# Binding a site of small side chains with an antibody Fv

How does an antibody grip a surface made largely of glycine, alanine, serine, cysteine and proline? Such residues offer little bulk to bury and no charge to pair with, and any polar group that loses its water needs a new partner. This is the problem posed by a site on a fibronectin type-II domain-containing protein from Eurotiales. All structures and outcomes here are predictions from a model, and none has been verified by experiment.

Target sequence, possibly one domain of the protein: MQFKSTALMALVTLTTASPITKRTTDTVTDSWPVSGFSVGCSPAACVYKFAVTRAAGPYNPGFNTTCEGNDYTSDWQSCGDSSVSAKIVPKTSPFWEVDVMHTYDTVNKEGWAQALANATVEDTVSNFIVTIYQTESVE

Starting Fv: VH: QVQLVQSGAEVKKPGASVKVSCKAFGYTKTGYNIHWVRQAPGQGLEWVGWINPKNGYTNYAQKFQGRVTMTRDTSISTAYMELSRLRSDDTAVYYCARILPTTKAFGIWGQGTMVTVSS VL: DIQMTQSPSSVSASVGDRVTIACRASESIDNKLNWYQQRPGKAPQLLIYAASNLESGVPSRFSGSGSGTDFTLTINSLQPEDFATYYCQQSSIDVATFGGGTKLEIK

Folding the sequences together gives this model.
């Protein structure tokens, strides 16, 4: 008797709207561990902090950085590594969407690529994985 | 499902100190900061400050700088507010509360602790 | 600091009435205004956040409106449990300030 493994559902990669940017046909799905996630709310804004890493691979140089900022704005906020940006989006309490963006030179150094990853987590969770939902490249 | 339970009423003389506790029950790490808000009898609400119980960082309203100290004991999920050099106009109900991140509003409140300062 | 002025300070009404309560900020706070209900001897409870959004579990007879400096809480078809004191509070800056309150009494 053969047992079929539980298949992981592949997330749909959305094409970004750039004049020269195309969705790649490469399946670039990796997991970016987040650790030490915390959020604290003052009367006007919530402040976040976390560490996040991405292993180097065939397409990307990887990173290991700390991100911090607030939800006063919905804009991306630079992390310690300037190739990485983050933001948080409040969801139905107690959930937060945590977004991370990695912008890096292509393997051949002739263009750049961008990967966006996120997760939705309860505000008590300190460690989790953000998963790529969108990639973009320009050559 | 998250509850904040505060210590009982206190009667103090002017010049004394009072320490009020706020213990979290249920799933207690939401929003992380514990805020303190007071209400004098027949009066409105006044924000005192907050403590982050994870790292102990605090932020106090200017009016209370130098008289208020907020601390915590993570082992029992309890935050504390200590107010020193009490005056009669410190007589109030002292609430602990948490901001809900999505609303930026105080959605979770303790039951309040009455502090009476009288000679 | 941003001062919050509520009016009226009290209002008498009957079950079934429509009641409006006003709140004015000393400077623009966009939509960053919250409303609370406080029953005697109880802590405040959140009703409305960001001027017009109902908190989960709040009856639809409550509504909020306004932006900038002028805000209104409306209670349609007043129920016996609605007789309480109501407070506005701004969340535009990191020093929270509350209105003086409006006591809603049964006629």
């Amino acid at each position: 008797m053969q047992f079929k493994s539980t298949a992981l559902m592949a997330l749909v990669t959305l094409t970004t709207a750039s004049p020269i940017t195309k969705r790649t046909t490469d399946t670039v799905t990796d997991s970016w561990p987040v650790s030490g996630f915390s959020v604290g709310c003052s009367p006007a804004a919530c402040v976040y902090k976390f560490a996040v890493t991405r292993a180097a691979g065939p397409y990307n140089p990887g990173f290991n950085t700390t991100c911090e900022g607030n939800d006063y704005t919905s804009d991306w906020q630079s992390c310690g590594d300037s190739s990485v940006s983050a933001k948080i989006v409040p969801k139905t309490s107690p959930f937060w969407e945590v977004d991370v963006m990695h912008t890096y030179d292509t393997v051949n150094k002739e263009g750049w690529a961008q990967a966006l990853a996120n997760a939705t987590v309860e505000d008590t969770v300190s460690n989790f994985i953000v998963t790529i939902y969108q990639t973009e490249s320009v050559e | 499902q998250v509850q904040l339970v505060q210590s009982g009423a206190e009667v103090k003389k002017p010049g004394a100190s009072v320490k009020v506790s706020c213990k979290a029950f249920g799933y207690t790490k939401t929003g992380y900061n514990i805020h303190w808000v007071r209400q004098a009898p027949g009066q409105g609400l006044e924000w005192v400050g907050w403590i982050n119980p994870k790292n102990g960082y605090t932020n106090y309203a200017q009016k209370f700088q130098g008289r208020v100290t907020m601390t915590r004991d993570t082992s029992i999920s309890t935050a504390y507010m200590e107010l020193s050099r009490l005056r009669s106009d410190d007589t109030a109900v002292y609430y602990c509360a948490r901001i809900l991140p999505t609303t930026k509003a105080f959605g979770i409140w303790g039951q309040g602790t009455m502090v009476t300062v009288s000679s | 600091d941003i001062q919050m002025t509520q009016s009226p300070s009290s209002v008498s009404a009957s079950v079934g009435d429509r009641v409006t309560i006003a709140c004015r900020a000393s400077e623009s706070i966009d939509n960053k205004l919250n409303w609370y209900q406080q029953r005697p001897g109880k802590a405040p409870q959140l009703l409305i956040y960001a001027a017009s959004n109902l908190e989960s579990g709040v009856p639809s007879r409550f509504s909020g409106s306004g932006s900038g400096t002028d805000f209104t809480l409306t209670i349609n078809s007043l129920q016996p449990e609605d007789f309480a004191t109501y407070y506005c509070q701004q969340s535009s800056i990191d020093v929270a300030t509350f209105g003086g309150g409006t006591k809603l009494e049964i006629k």

Binder residues are labelled HC for the heavy chain or LC for the light chain, and residues without a prefix belong to the target. Numbering runs sequentially along each chain and follows no antibody scheme. Each trial alters the baseline, meaning the best design so far, and is compared with it.

## CDR-H1 and the target's central strand

In the starting complex, the Fv gathers around the strand from S38 to S42 and the turn at P43 and A44. HC H35 hydrogen-bonds to the backbone of C41 and joins HC W47, HC I99 and LC A96 around P43.

Trial 1 makes the change HC N33F in CDR-H1, where the asparagine lies against G40 and C41 and hydrogen-bonds to the C41 backbone. The change is predicted to strengthen binding and enters the baseline. Phenylalanine gives up the hydrogen bond but covers S42 and V47 as well as G40 and C41. In CDR-H3, HC P101 gains V39 and D123, while HC T102 trades P90 for P94. Glycine leaves a strand's face open, so a flat ring probably buries enough surface here to repay the lost bond.

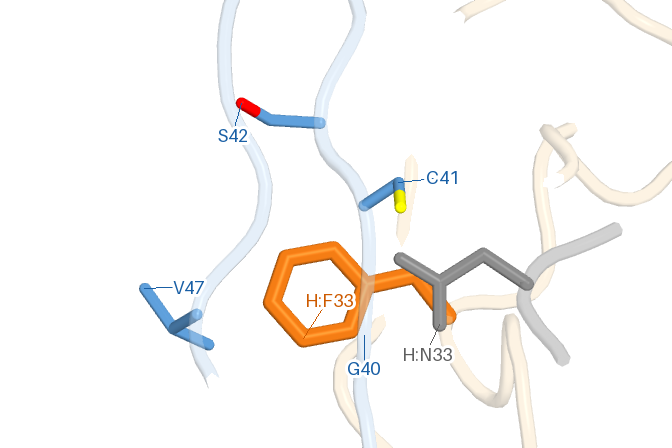
HC N33F beside G40, C41, S42 and V47, with the old side chain in gray, the new one in orange and target residues in blue. Throughout, dashed lines are the polar contacts of just the one model drawn; some don't hold up in repeat predictions, and the text doesn't count them.

## The CDR3 loops around the proline turn

Trial 2 tests LC I93L in CDR-L3, where the isoleucine only grazes P43 and A44. Computed binding goes down sharply, so the isoleucine stays. The model cannot place this variant reliably. Such faint contacts do not explain the loss, although the branch next to isoleucine's backbone may help shape the loop.

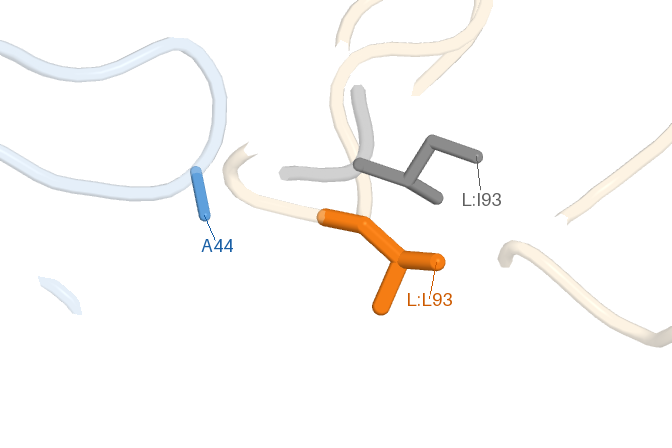
LC I93L, shown with target A44.

In trial 3 the change is LC A96L, at a CDR-L3 alanine that rests against P43. It is predicted to be strongly deleterious and is dropped. No dependable binding arrangement emerges. A plausible reading is that the space beside the proline accepts a methyl group but cannot hold leucine.

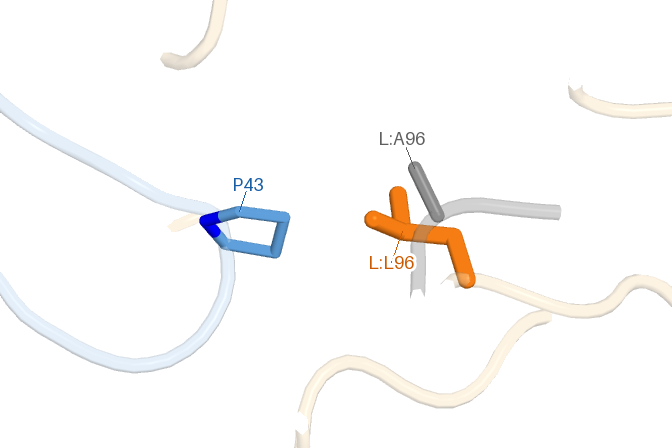
LC A96L next to target P43.

Trial 4 combines HC I99H and HC P101Y in CDR-H3. The isoleucine touches C41 and P43, and the proline meets V39, C41, W96 and D123. Together the changes are predicted to be neutral, and the baseline stands. In a shifted pose, histidine contacts P43 and hydrogen-bonds to its backbone, while tyrosine lies on C41 and C46. HC F33 and HC W50 gain P43, but HC F33 leaves G40, and HC H35 loses both its C41 bond and its S42 contact. Gains and losses seem to cancel, though neither change can be judged alone.

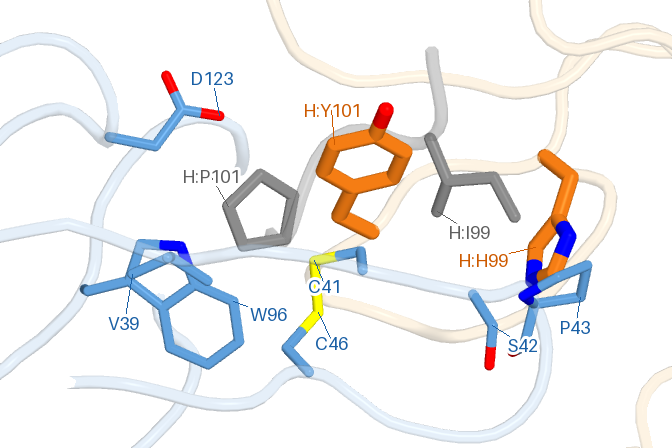
HC I99H and HC P101Y with target V39, C41, S42, P43, C46, W96 and D123.

## The strand and its flanks

Trial 5 pairs HC F33N with HC K104E. The phenylalanine covers G40, C41, S42 and V47, while the CDR-H3 lysine touches C46 and forms a salt bridge with D71. The variant scores far below the baseline and is set aside. Its placement is too uncertain to read contacts from. Removing the ring presumably undoes the gain of trial 1, and glutamate may repel D71, but their shares of the loss are unknown.

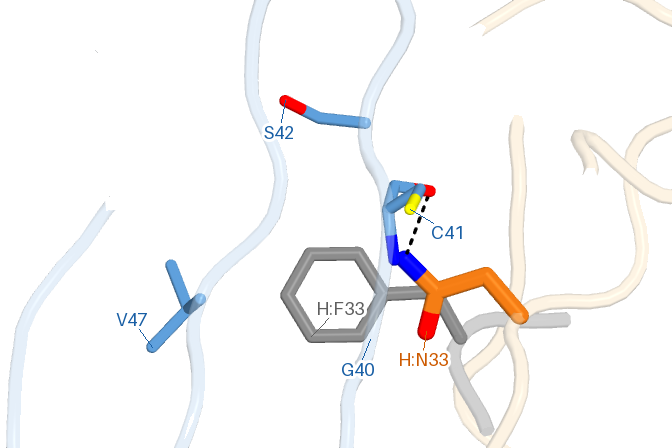
HC F33N with target G40, C41, S42 and V47.

Trial 6 moves to the framework with LC Y49L, replacing a tyrosine that brushes S93. This is predicted to destabilize the complex greatly, and the tyrosine is kept. The model finds no convincing pose. The slight target contact cannot account for that; perhaps the ring supports neighbouring antibody loops, as it often does in an Fv.

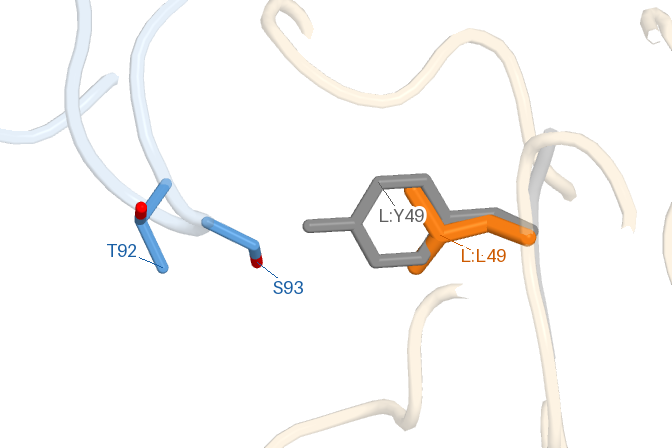
LC Y49L near target T92 and S93, with the variant laid onto the earlier design's pose.

Trial 7 is HC T30A in CDR-H1. This threonine touches D123 in the starting design but has no lasting target contact in the baseline. Computed binding is about unchanged, and the change is not adopted. Alanine finds no steady partner either, which suggests that the side chain contributes little here.

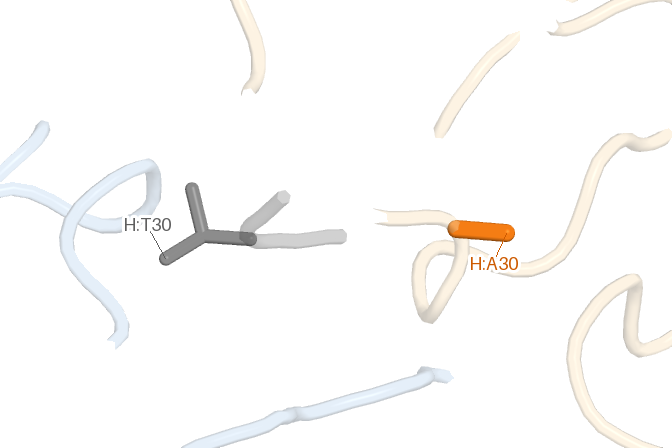
HC T30A, with the old binder laid onto the new pose and no target residue near enough to draw.

## CDR-L3 at the turn

Trial 8 introduces LC D94S, at an aspartate that hydrogen-bonds to S42 and to the backbone of A44. The change is predicted to weaken binding, so aspartate remains. Serine loses these bonds and only skims P43 and A44, and HC T102 loses P94. The shorter hydroxyl side chain probably cannot span the turn as a carboxylate does.

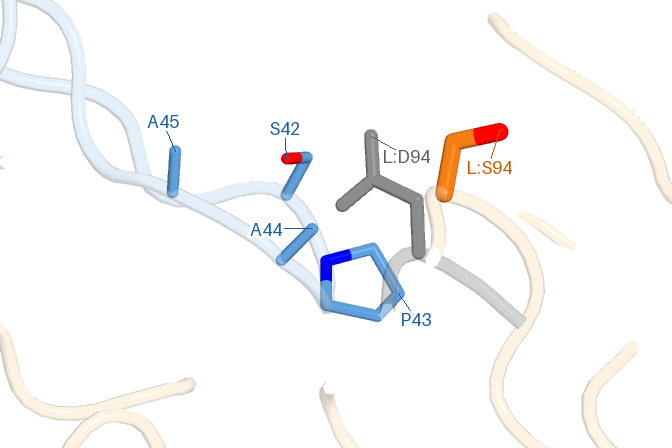
LC D94S with target S42, P43, A44 and A45.

Trial 9 returns to the alanine against P43 with LC A96F. Computed binding falls steeply, and the baseline keeps alanine. The variant has no trustworthy pose. Since aliphatic leucine and aromatic phenylalanine fare alike, excess size is the likeliest common cause.

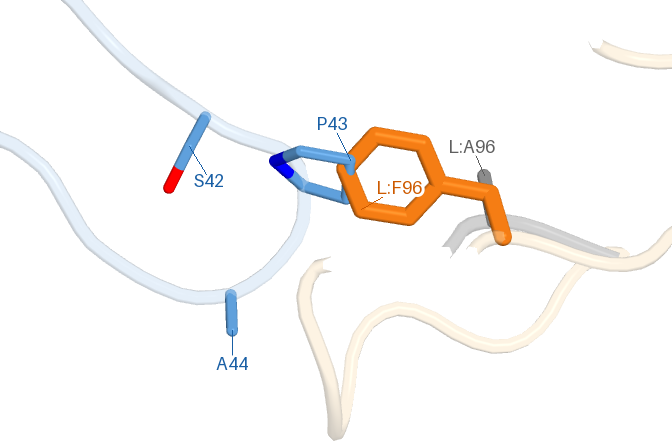
LC A96F near target S42, P43 and A44, with the variant laid onto the earlier design's pose.

## CDR-H3 and neighbouring CDR-H1

In trial 10, HC L100D replaces a CDR-H3 leucine in marginal contact with C41 and D123. It is predicted to be beneficial and is carried forward. The aspartate has no steady target partner, but the pose shifts. HC K54 in CDR-H2 gains hydrogen bonds to the F37 backbone and to S126, while HC P101 releases V39 and D123 and HC T102 releases P94. The benefit therefore appears indirect, perhaps arising from how the Fv is seated.

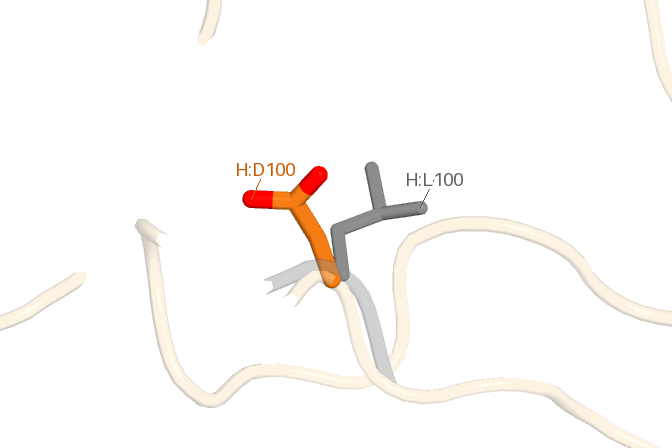
HC L100D, with the old binder laid onto the new pose and no target residue within drawing range.

Trial 11 tests HC T103E, at a CDR-H3 threonine that makes no persistent contact with the target. The variant scores about level with the baseline and is not retained. Glutamate also stays unengaged, so its charge is probably accommodated by water.

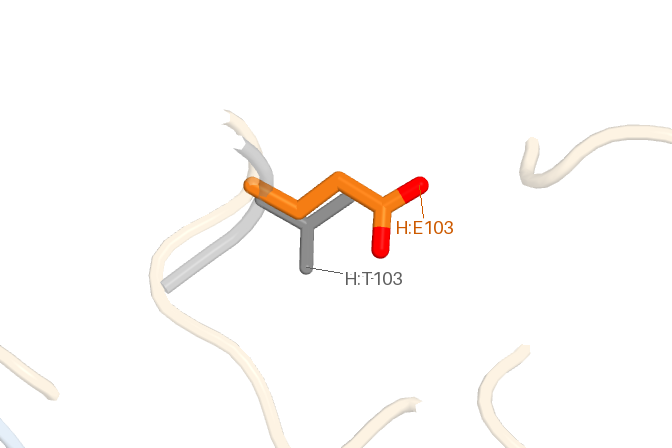
HC T103E, with no target residue close enough to show.

Trial 12 combines HC Y32N and HC K104L. The CDR-H1 tyrosine hydrogen-bonds to S93, and the lysine lies along A45 and C46 while pairing with D71. The combination is predicted to stabilize the complex, and both changes join the baseline. Asparagine hydrogen-bonds to the C41 backbone, whereas leucine keeps only the A45 contact. The HC G31 backbone now bonds to D123, HC K54 bonds to the D123 backbone and touches T124, and HC F33 loses S42. The new hydrogen bonds may outweigh the lost salt bridge, but this trial alone cannot credit either change.

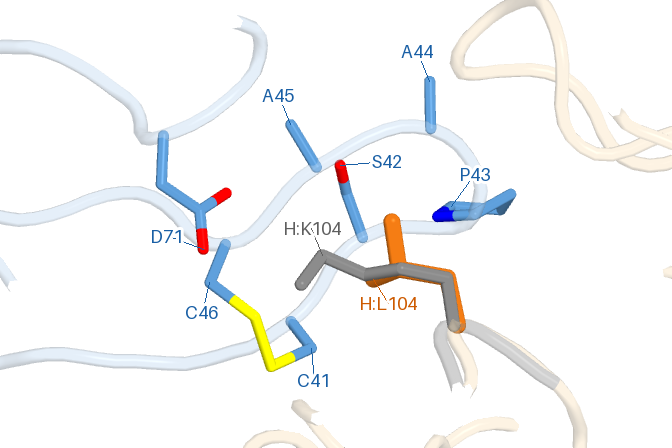
HC K104L with target C41, S42, P43, A44, A45, C46 and D71.

Trial 13 makes the single change HC N32Y, replacing the asparagine bonded to the C41 backbone. It is predicted to weaken binding greatly, so asparagine stays. Tyrosine instead bonds to S93 and touches D123, and HC Y27 gains P94. These contacts apparently cannot replace the bond to the central strand. This isolates a preference for HC N32 when HC L104 is present, without showing that the leucine itself helps.

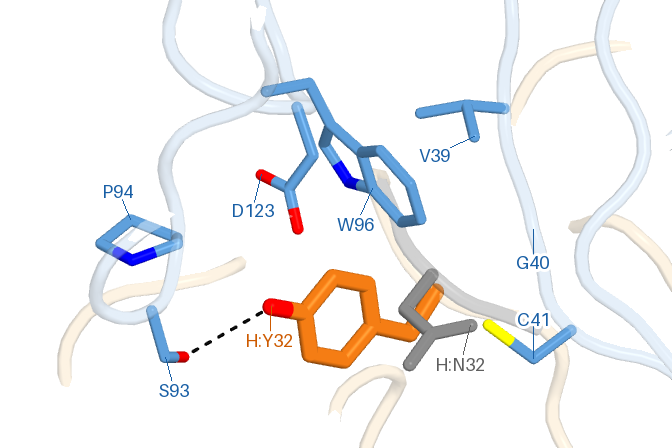
HC N32Y with target V39, G40, C41, S93, P94, W96 and D123.

## The two ends of the central strand

Trial 14 places LC S91F in CDR-L3, where the serine lightly touches P43 and A44. The variant scores far below the baseline and is discarded. The model settles on no reliable complex. A large ring may crowd the turn or the junction between the antibody chains, though there are no contacts to confirm either.

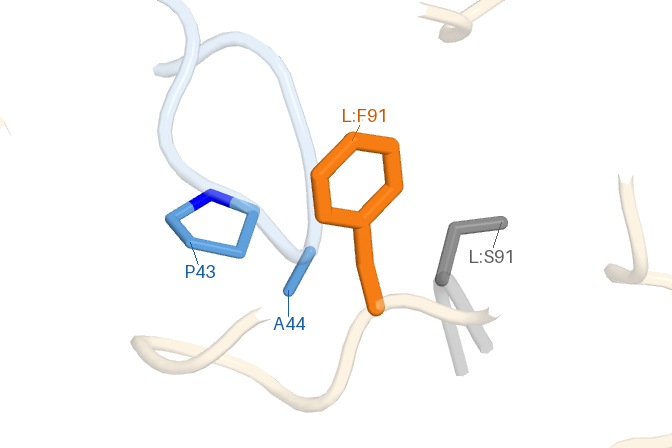
LC S91F beside target P43 and A44.

Trial 15 joins HC K54E with HC L104K. The lysine hydrogen-bonds to the backbones of F37, D123, T124 and V125 and lies against S38 and T124, while the leucine touches A45. The pair is predicted to be strongly deleterious, and neither change is kept. In a shifted pose, glutamate bonds only to S38, while HC K104 keeps A45 and regains C46 and the D71 salt bridge. HC K29 reaches D123 and T124 and HC F33 regains S42, but HC G31 and HC N32 lose their hydrogen bonds. Glutamate cannot donate to backbone carbonyls as lysine can, which is a likely contributor, although the changes are not separated here.

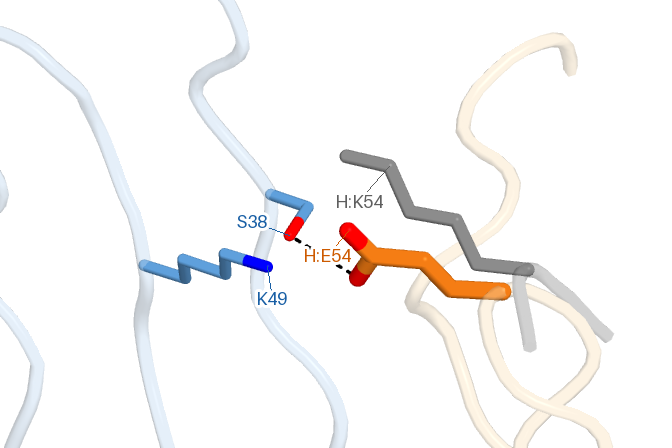
HC K54E near target S38 and K49, with the old binder laid onto the new pose.

## The whole interface

The best design is that of trial 12, carrying HC Y32N, HC N33F, HC L100D and HC K104L. Its computed binding is far above that of the start.

Final Fv: VH: QVQLVQSGAEVKKPGASVKVSCKAFGYTKTGNFIHWVRQAPGQGLEWVGWINPKNGYTNYAQKFQGRVTMTRDTSISTAYMELSRLRSDDTAVYYCARIDPTTLAFGIWGQGTMVTVSS VL: DIQMTQSPSSVSASVGDRVTIACRASESIDNKLNWYQQRPGKAPQLLIYAASNLESGVPSRFSGSGSGTDFTLTINSLQPEDFATYYCQQSSIDVATFGGGTKLEIK

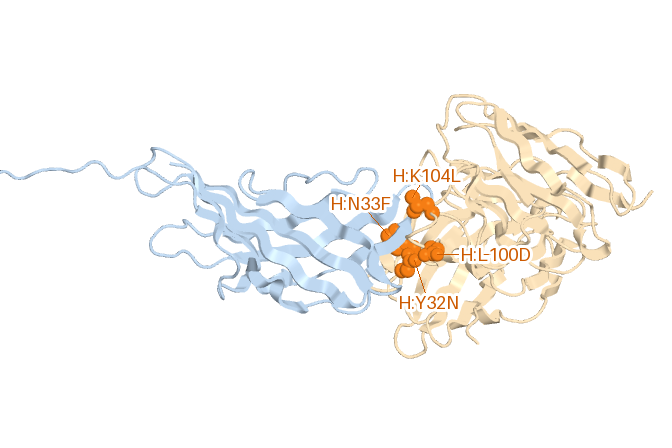
The final complex, with the target in pale blue, the binder in pale orange and side chains that differ from the start as orange spheres.

The predictions favor a binder that covers this target's small residues and hydrogen-bonds to its exposed backbone. Along the strand, that means an aromatic ring at HC 33 over G40, C41 and V47, with a compact amide at HC 32 and histidine at HC 35 bonding to C41. Beside the F37 and D123 to V125 backbones, it appears to mean a long, positive donor at HC 54.

At the turn, the model favors a carboxylate at LC 94 for S42 and A44, and a small side chain at LC 96, which encloses P43 together with HC H35, HC W47 and HC I99. HC P101 adds nonpolar contact with C41, C46 and W96. Aspartate is preferred to leucine at HC 100, probably indirectly, while HC 30 and HC 103 tolerate the changes tried. The best design does without a salt bridge from HC 104 to D71.

The predictions argue against bulk at LC 91 and LC 96, tyrosine at HC 32, and serine at LC 94. Glutamate at HC 54 or HC 104 is suspect, though each is tested only in a pair. LC I93 and LC Y49 are best retained, since leucine at either position sharply lowers computed binding despite their faint contact with the target.